# Nanobody variants against a RelE/ParE family toxin

Target, a type II toxin-antitoxin system RelE/ParE family toxin from Bacillota: MYNIQFTPLAKEDLIRIKVYLEGEFDVKIASEKIKQLLKSIKRFELYPLMGRPLMNIIDLPTDYMYFVLEKNYVFYRLEHETVKIIRIIDTRQNYIDILFDK

Starting nanobody: EVQLVESGGGLVQPGRSLTLSCAASGFTFGADFMGWYRQAPGKQRELVALIADKTIYYADSVKGRFTISRDNAKNSIYLQMNSLRPEDTALYYCAKIDIDKIIEGSDDYIYWGQGTQVTVSS

Backbone model:
Amino acid sequence: MYNIQFTPLAKEDLIRIKVYLEGEFDVKIASEKIKQLLKSIKRFELYPLMGRPLMNIIDLPTDYMYFVLEKNYVFYRLEHETVKIIRIIDTRQNYIDILFDK
Amino acid sequence: EVQLVESGGGLVQPGRSLTLSCAASGFTFGADFMGWYRQAPGKQRELVALIADKTIYYADSVKGRFTISRDNAKNSIYLQMNSLRPEDTALYYCAKIDIDKIIEGSDDYIYWGQGTQVTVSS
């Protein structure tokens, strides 16, 4: 069973998502949606390979994996027995710029 | 023990400026998210601004008028409030958000200061 760690930037992404949802929905519904997102990410503890290699869809060398959760990409890397959540990025954004600091 | 102490509130005229300060202790500053919330009479507490590293968020009602900043050496955050309006009248709270408690699914993830009153009136 893998451990899950969030990078500091992934934690900031979670706060951004939380604030967005609270602006779009009432507080209770927003709370339920963030809990569902986190529950889905927790599945990586058992299924660390359920995402796909990012290099399969972009022409850049990278060991990042990605998985699509409704309206967000979850970008992660496998480090020994740890799933390291790198970023959580809205599917409508240019994730290449965000993920690779462009 | 987390402690947040606000200061800088007061009575000011519309169009004037005010700077709020929040001195923090009991944790390693810069590891968690900090922010300002406000509560006007008869209203719910609302987020005003949030800062984490270089990420800053502002409520739409204060964008362009308020600036949040952080001083890691003084373990403090600040809210510069320009072009103040009567609608900005509220009790302003410094807050620390524990993202790890959010990740764990807890609903008890915010530490609050005591608040400092801002009154914008003629």

The site was a largely helical face of the toxin, where hydrophobic residues such as Phe6, Leu14, Ile15 and Val19 lay among charged ones such as Lys11, Glu12, Lys18 and Lys35. The starting binder met it with all three CDR loops and framework residue Leu47. Numbering is sequential along each chain and follows no antibody scheme.

All structures and effects on binding here were computational judgments, drawn from how a structure prediction model rated the interface, and none was measured. Each design was made from and compared with the current lead, initially the starting nanobody.

Design 1. I103L, in CDR3, scored below the current lead. Ile103 had rested against target Phe6, Lys11 and Leu14. The leucine variant could not be placed with confidence, so its contacts were unknown. Because the two side chains are equal in size and both hydrophobic, the loss suggested that this patch was sensitive to shape.

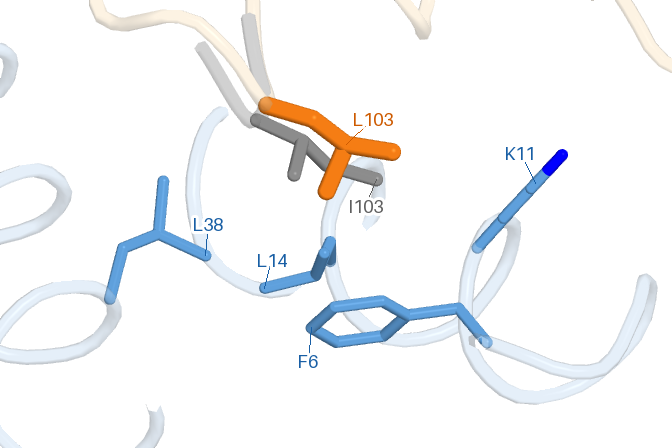
I103L beside target Phe6, Lys11, Leu14 and Leu38, with the old side chain gray, the new one orange and target residues blue. These views use one predicted model apiece and draw its polar contacts as dashes; the discussion ignores those that don't recur across predictions.

Design 2. D53E in CDR2, together with I103L, came out behind in the prediction. Asp53 had only grazed target Glu12, and the longer Glu53 found no stable partner. Leu103 kept target Phe6 but lost Lys11 and Leu14. The thinner packing agreed with the result for I103L alone, though the effect of D53E could not be separated.

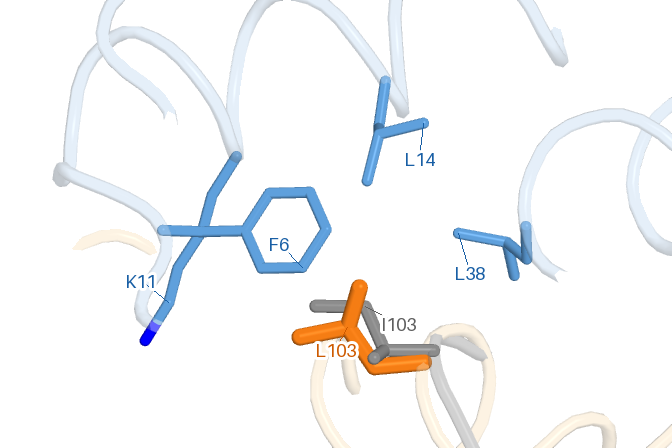
I103L with target Phe6, Lys11, Leu14 and Leu38.

Design 3. With T55N, in CDR2, predicted binding was reduced. Thr55 had formed a hydrogen bond to target Glu12, whereas Asn55 made only marginal contact with it. Asparagine can also donate hydrogen bonds, but its amide was probably less well placed than the threonine hydroxyl.

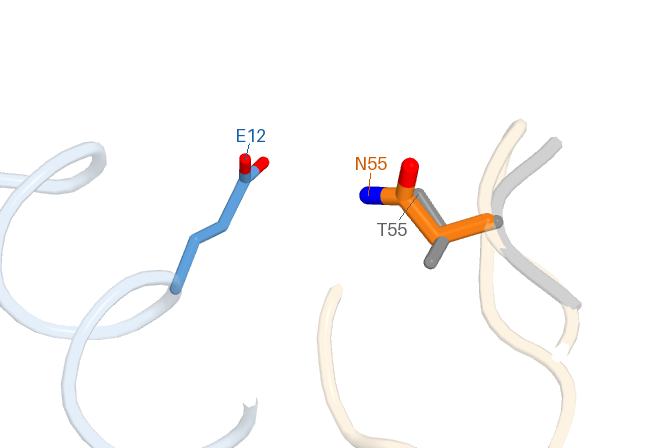
T55N near target Glu12, with the old binder laid onto the new pose.

Design 4. I103E scored far below the current lead. No reliable binding geometry emerged to replace the packing of Ile103 on target Phe6, Lys11 and Leu14. Despite the nearby lysine, a carboxylate was probably costly to bury against phenylalanine and leucine.

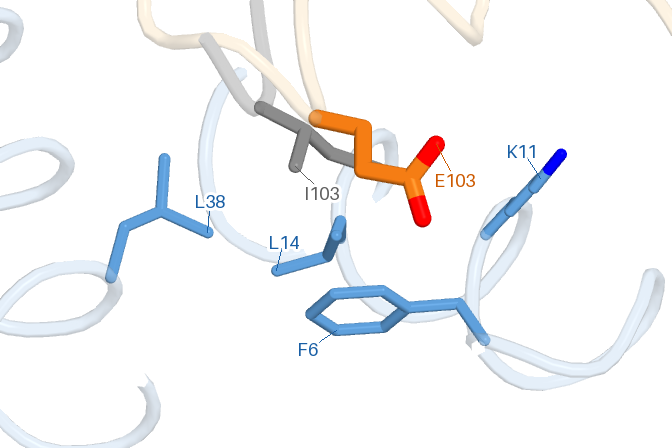
I103E with target Phe6, Lys11, Leu14 and Leu38.

Design 5. T55E reduced predicted binding. Glu55 formed a salt bridge with target Arg16, but it gave up the hydrogen bond to target Glu12 and instead pressed its negative charge close to that acid. The repulsion and the lost bond plausibly outweighed the new ion pair.

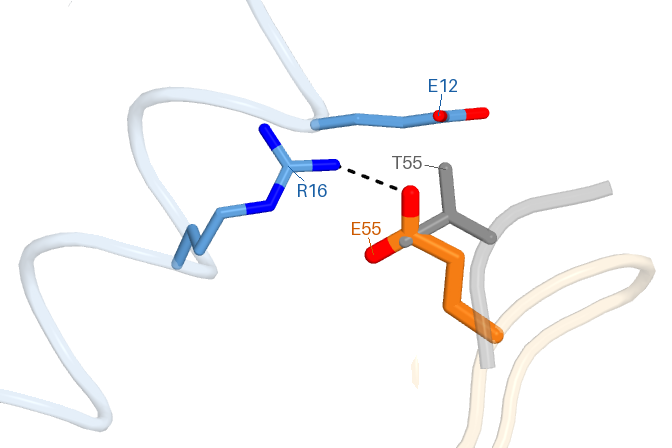
T55E with target Glu12 and Arg16.

Design 6. F33K in CDR1 and I102D in CDR3 together came out far behind in the prediction. Phe33 had covered target Lys11, Glu12 and Ile15, and Ile102 had leaned on target Lys18. The variant's placement was too uncertain to read. Both mutations put charges where there had been hydrophobic packing, a likely cause, but neither could be blamed individually.

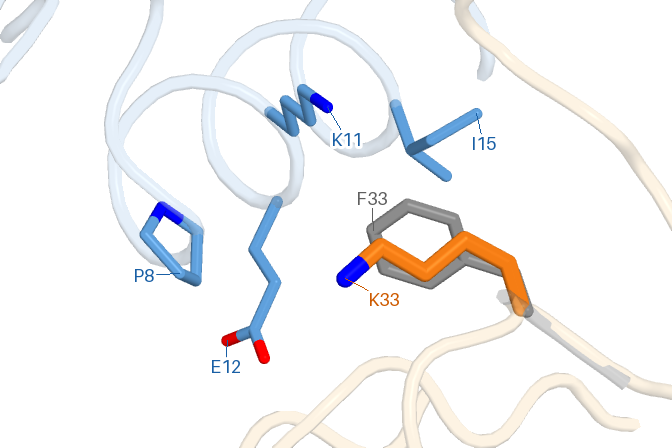
F33K near target Pro8, Lys11, Glu12 and Ile15, with the variant laid onto the earlier design's pose.

Design 7. I97V, in CDR3, left predicted binding essentially unchanged and was not kept. Both side chains only brushed target Ile15, so removing one carbon apparently cost little. Binder Tyr37 gained a hydrogen bond to target Lys18 without evident benefit.

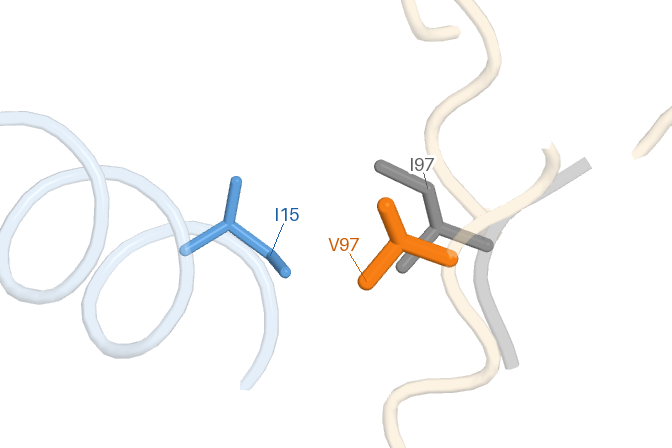
I97V beside target Ile15.

Design 8. T55R scored below the current lead. It removed the hydroxyl that had bonded to target Glu12, and the model could not position the variant reliably, leaving no evidence that arginine paired with that acid. With neutral, acidic and basic replacements all behind, threonine's compact hydrogen-bonding geometry seemed to matter more than charge.

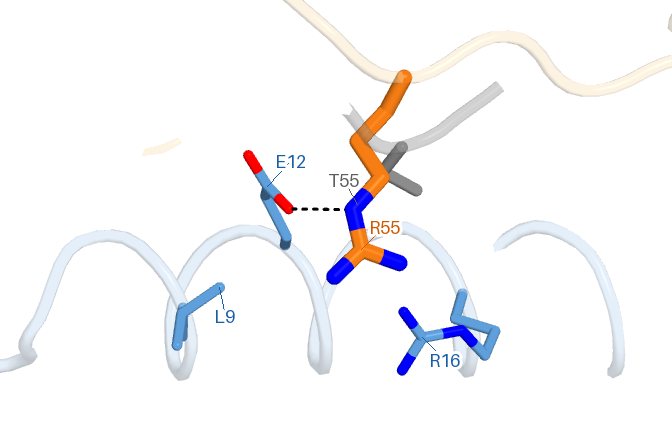
T55R with target Leu9, Glu12 and Arg16.

Design 9. D107E, in CDR3, came out level in the prediction and was not carried forward. Glu107 preserved the salt bridge that Asp107 had made with target Lys35, and binder Tyr57 added packing on target Ile15. The flexible lysine could presumably meet an acid of either length.

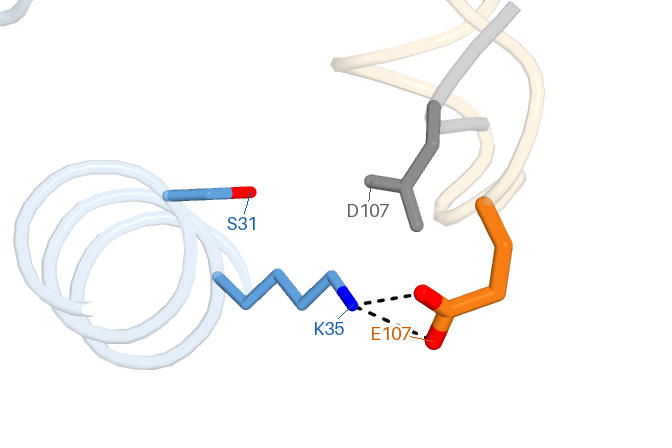
D107E with target Ser31 and Lys35.

Design 10. F33W in CDR1, combined with D100E in CDR3, scored far above the starting nanobody and became the current lead. Phe33 had spread across target Lys11, Glu12 and Ile15, whereas Trp33 sat on Ile15 alone. Glu100 retained the salt bridge to target Lys11. Elsewhere, binder Tyr37 gained a hydrogen bond to target Lys18 and packing on Val27, and binder Asp107 packed against target Lys35. Binder Thr55 lost its bond to target Glu12, and binder Ile103 its contact with target Leu14. These scattered changes suggested that the nanobody had settled differently on the helices, but this design alone could not assign the gain to either mutation.

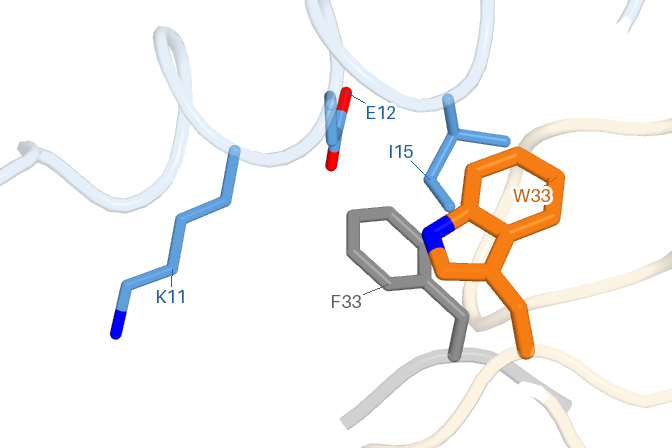
F33W with target Lys11, Glu12 and Ile15.

Design 11. I102M, in CDR3, improved predicted binding and was kept. Ile102 had by now been only loosely in touch with target Ile15, Lys18, Ile34 and Leu38, whereas Met102 packed against Leu14 and Ile34. The longer, flexible side chain probably reached hydrophobic surface that isoleucine could not. Binder Ile97 and Ile103 gained packing on target Ile15 and Leu14, respectively. In exchange, binder Tyr37 lost its bond to target Lys18, and binder Ile99 and Asp107 lost their respective packing on target Leu14 and Lys35.

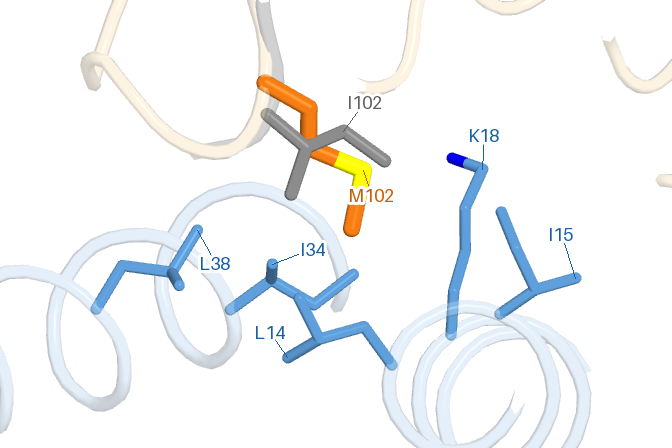
I102M among target Leu14, Ile15, Lys18, Ile34 and Leu38.

Design 12. G105L, also in CDR3, came out ahead in the prediction and joined the current lead. Gly105, having no side chain, had scarcely reached target Lys35. Leu105 lay against target Leu38, Lys39 and Lys42. The gain likely came from covering more of this helix, where the hydrocarbon stems of lysines can serve as packing surface alongside leucine.

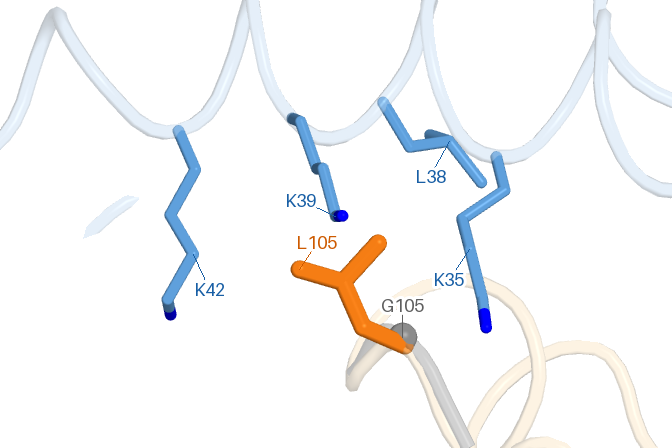
G105L with target Lys35, Leu38, Lys39 and Lys42.

Design 13. Predicted binding was about the same with I110L, in CDR3, and Ile110 stayed. Isoleucine had skimmed target Lys18, and leucine made similarly faint contact with Lys18 and Ser31. The position appeared too peripheral for branching to matter.

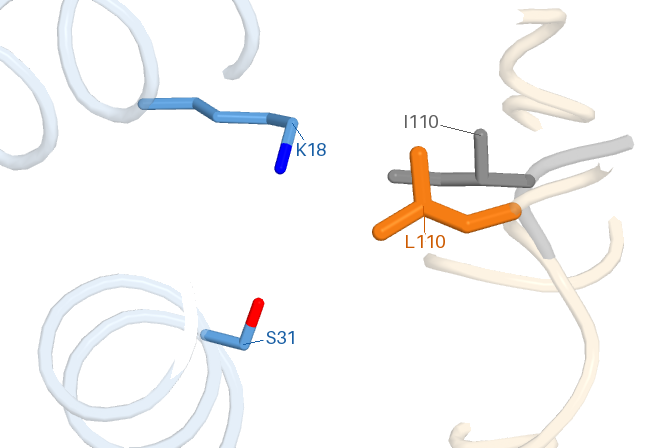
I110L near target Lys18 and Ser31.

Design 14. Y109I, in CDR3, scored below the current lead. Tyr109 had been hydrogen-bonded to target Ser31, while Ile109 managed only a glancing contact with target Lys18. Isoleucine lacks both the reach of the ring and its hydroxyl, and either could have accounted for the loss.

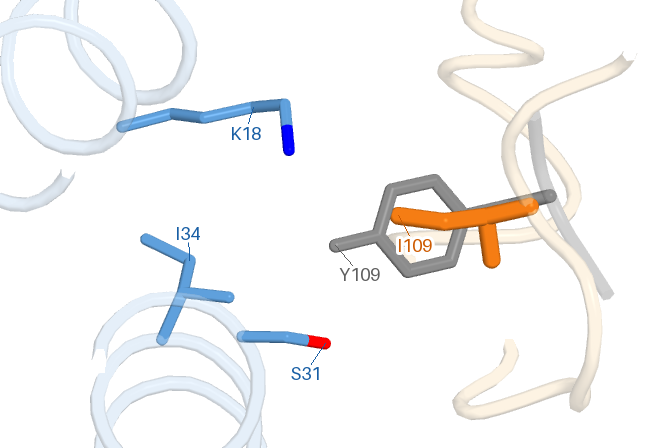
Y109I with target Lys18, Ser31 and Ile34.

Design 15. E100D, which restored the starting residue, scored level with the current lead, and Glu100 was retained. Either acid formed the salt bridge to target Lys11, and with aspartate binder Thr55 regained its hydrogen bond to target Glu12. This pointed to F33W as the likelier source of the gain in design 10, although the reversal was made in a later background.

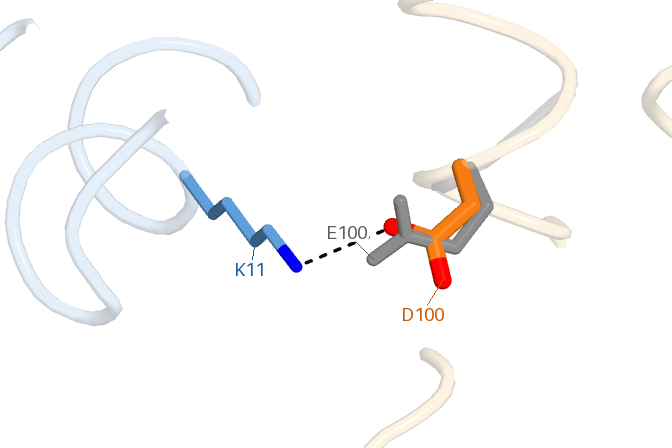
E100D beside target Lys11.

Design 16. W33Y made no clear difference to predicted binding and was not adopted. Tyr33 kept the contact with target Ile15 and added packing and a hydrogen bond to Glu12. Binder Tyr57 meanwhile lost its packing on target Arg16, as did binder Ile97 on target Ile15. The gains and losses may have cancelled.

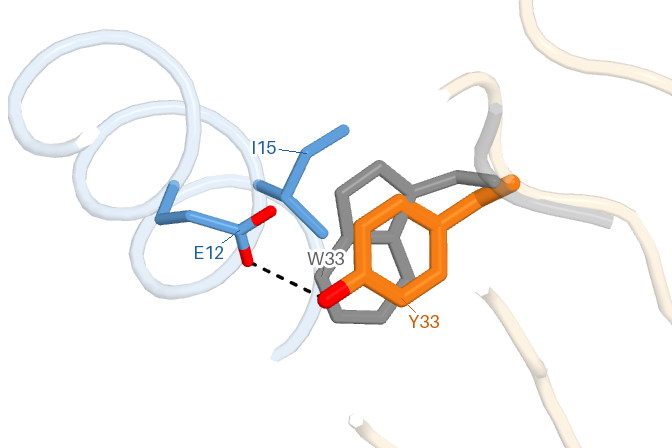
W33Y with target Glu12 and Ile15.

Design 17. W33I came out even in the prediction, so Trp33 remained. Ile33 still packed against target Ile15, though binder Ile97 no longer did. An aromatic ring thus seemed unnecessary in this background. Phenylalanine had also reached Ile15, so the contacts at this position did not explain any earlier advantage of tryptophan.

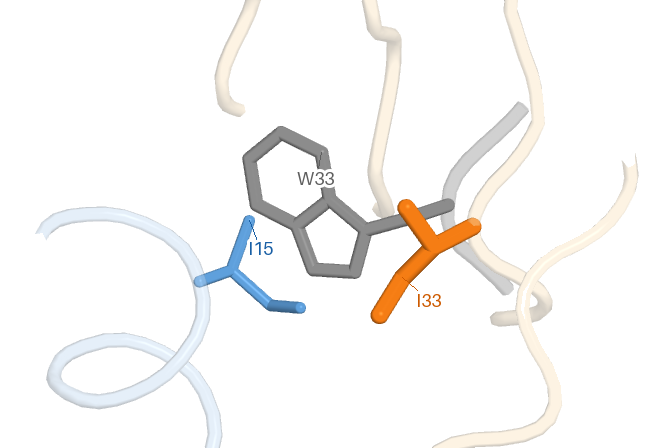
W33I beside target Ile15.

Design 18. I99L and I103N, both in CDR3, greatly reduced predicted binding. Leu99 held target Lys11 and Ile15 but lost Leu14. Asn103 held target Phe6 but lost Lys11 and Leu14. Uncovering Leu14 and placing a polar amide on a hydrophobic patch were plausible causes. The result matched the earlier sensitivity of position 103, but the mutations were not tested separately.

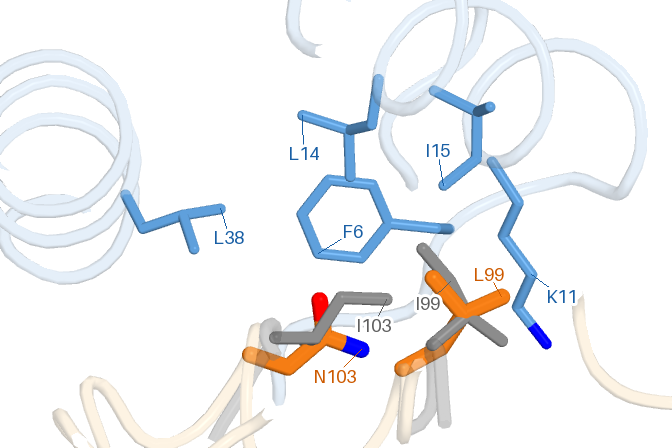
I103N and I99L with target Phe6, Lys11, Leu14, Ile15 and Leu38.

The best design overall was design 12, which carried F33W, D100E, I102M and G105L. It scored far above the starting nanobody, and its interface was predicted with confidence.

Final nanobody: EVQLVESGGGLVQPGRSLTLSCAASGFTFGADWMGWYRQAPGKQRELVALIADKTIYYADSVKGRFTISRDNAKNSIYLQMNSLRPEDTALYYCAKIDIEKMIELSDDYIYWGQGTQVTVSS

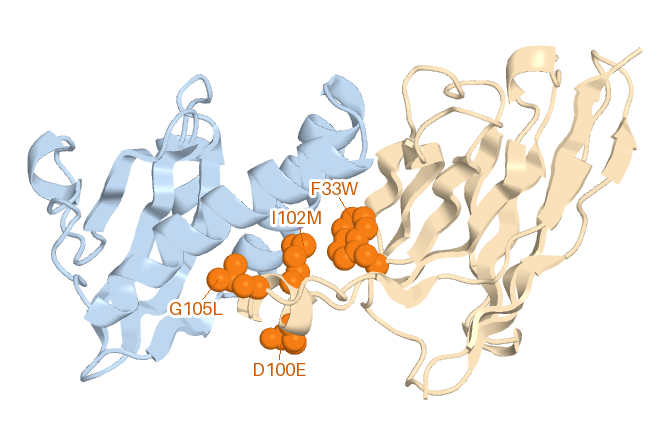
The whole final complex, with the target pale blue, the binder pale orange and side chains that differ from the start as orange spheres.

The predictions favored a hydrophobic CDR3 spread across the toxin's helices. Binder Ile99 and Ile103 covered target Phe6, Lys11, Leu14 and Ile15, and isoleucine was preferred at 103 over everything tried, including leucine. Leucine at 105 extended the interface to target Leu38, Lys39 and Lys42. Methionine was favored at 102, although the packing it showed on introduction was not among the final model's main contacts. Position 33 needed, as far as these variants showed, a side chain able to pack on target Ile15, with tryptophan, tyrosine and isoleucine comparable in the final background.

Around that core, the favored designs had acids of either length at 100 and 107, facing target Lys11 and Lys35, and tyrosine at 109, bonded to target Ser31. Threonine was preferred at 55 in the starting background, though its hydrogen bond did not persist. Binder Tyr37, Gln44, Leu47 and Tyr57 also made contacts in the final model but were never varied, while 97 and 110 tolerated conservative changes. The predictions argued against replacing Tyr109 with a shorter aliphatic residue or crowding target Glu12 with an acid at 55. The largest predicted losses all came in designs that put a charged or polar residue into the hydrophobic center of the interface.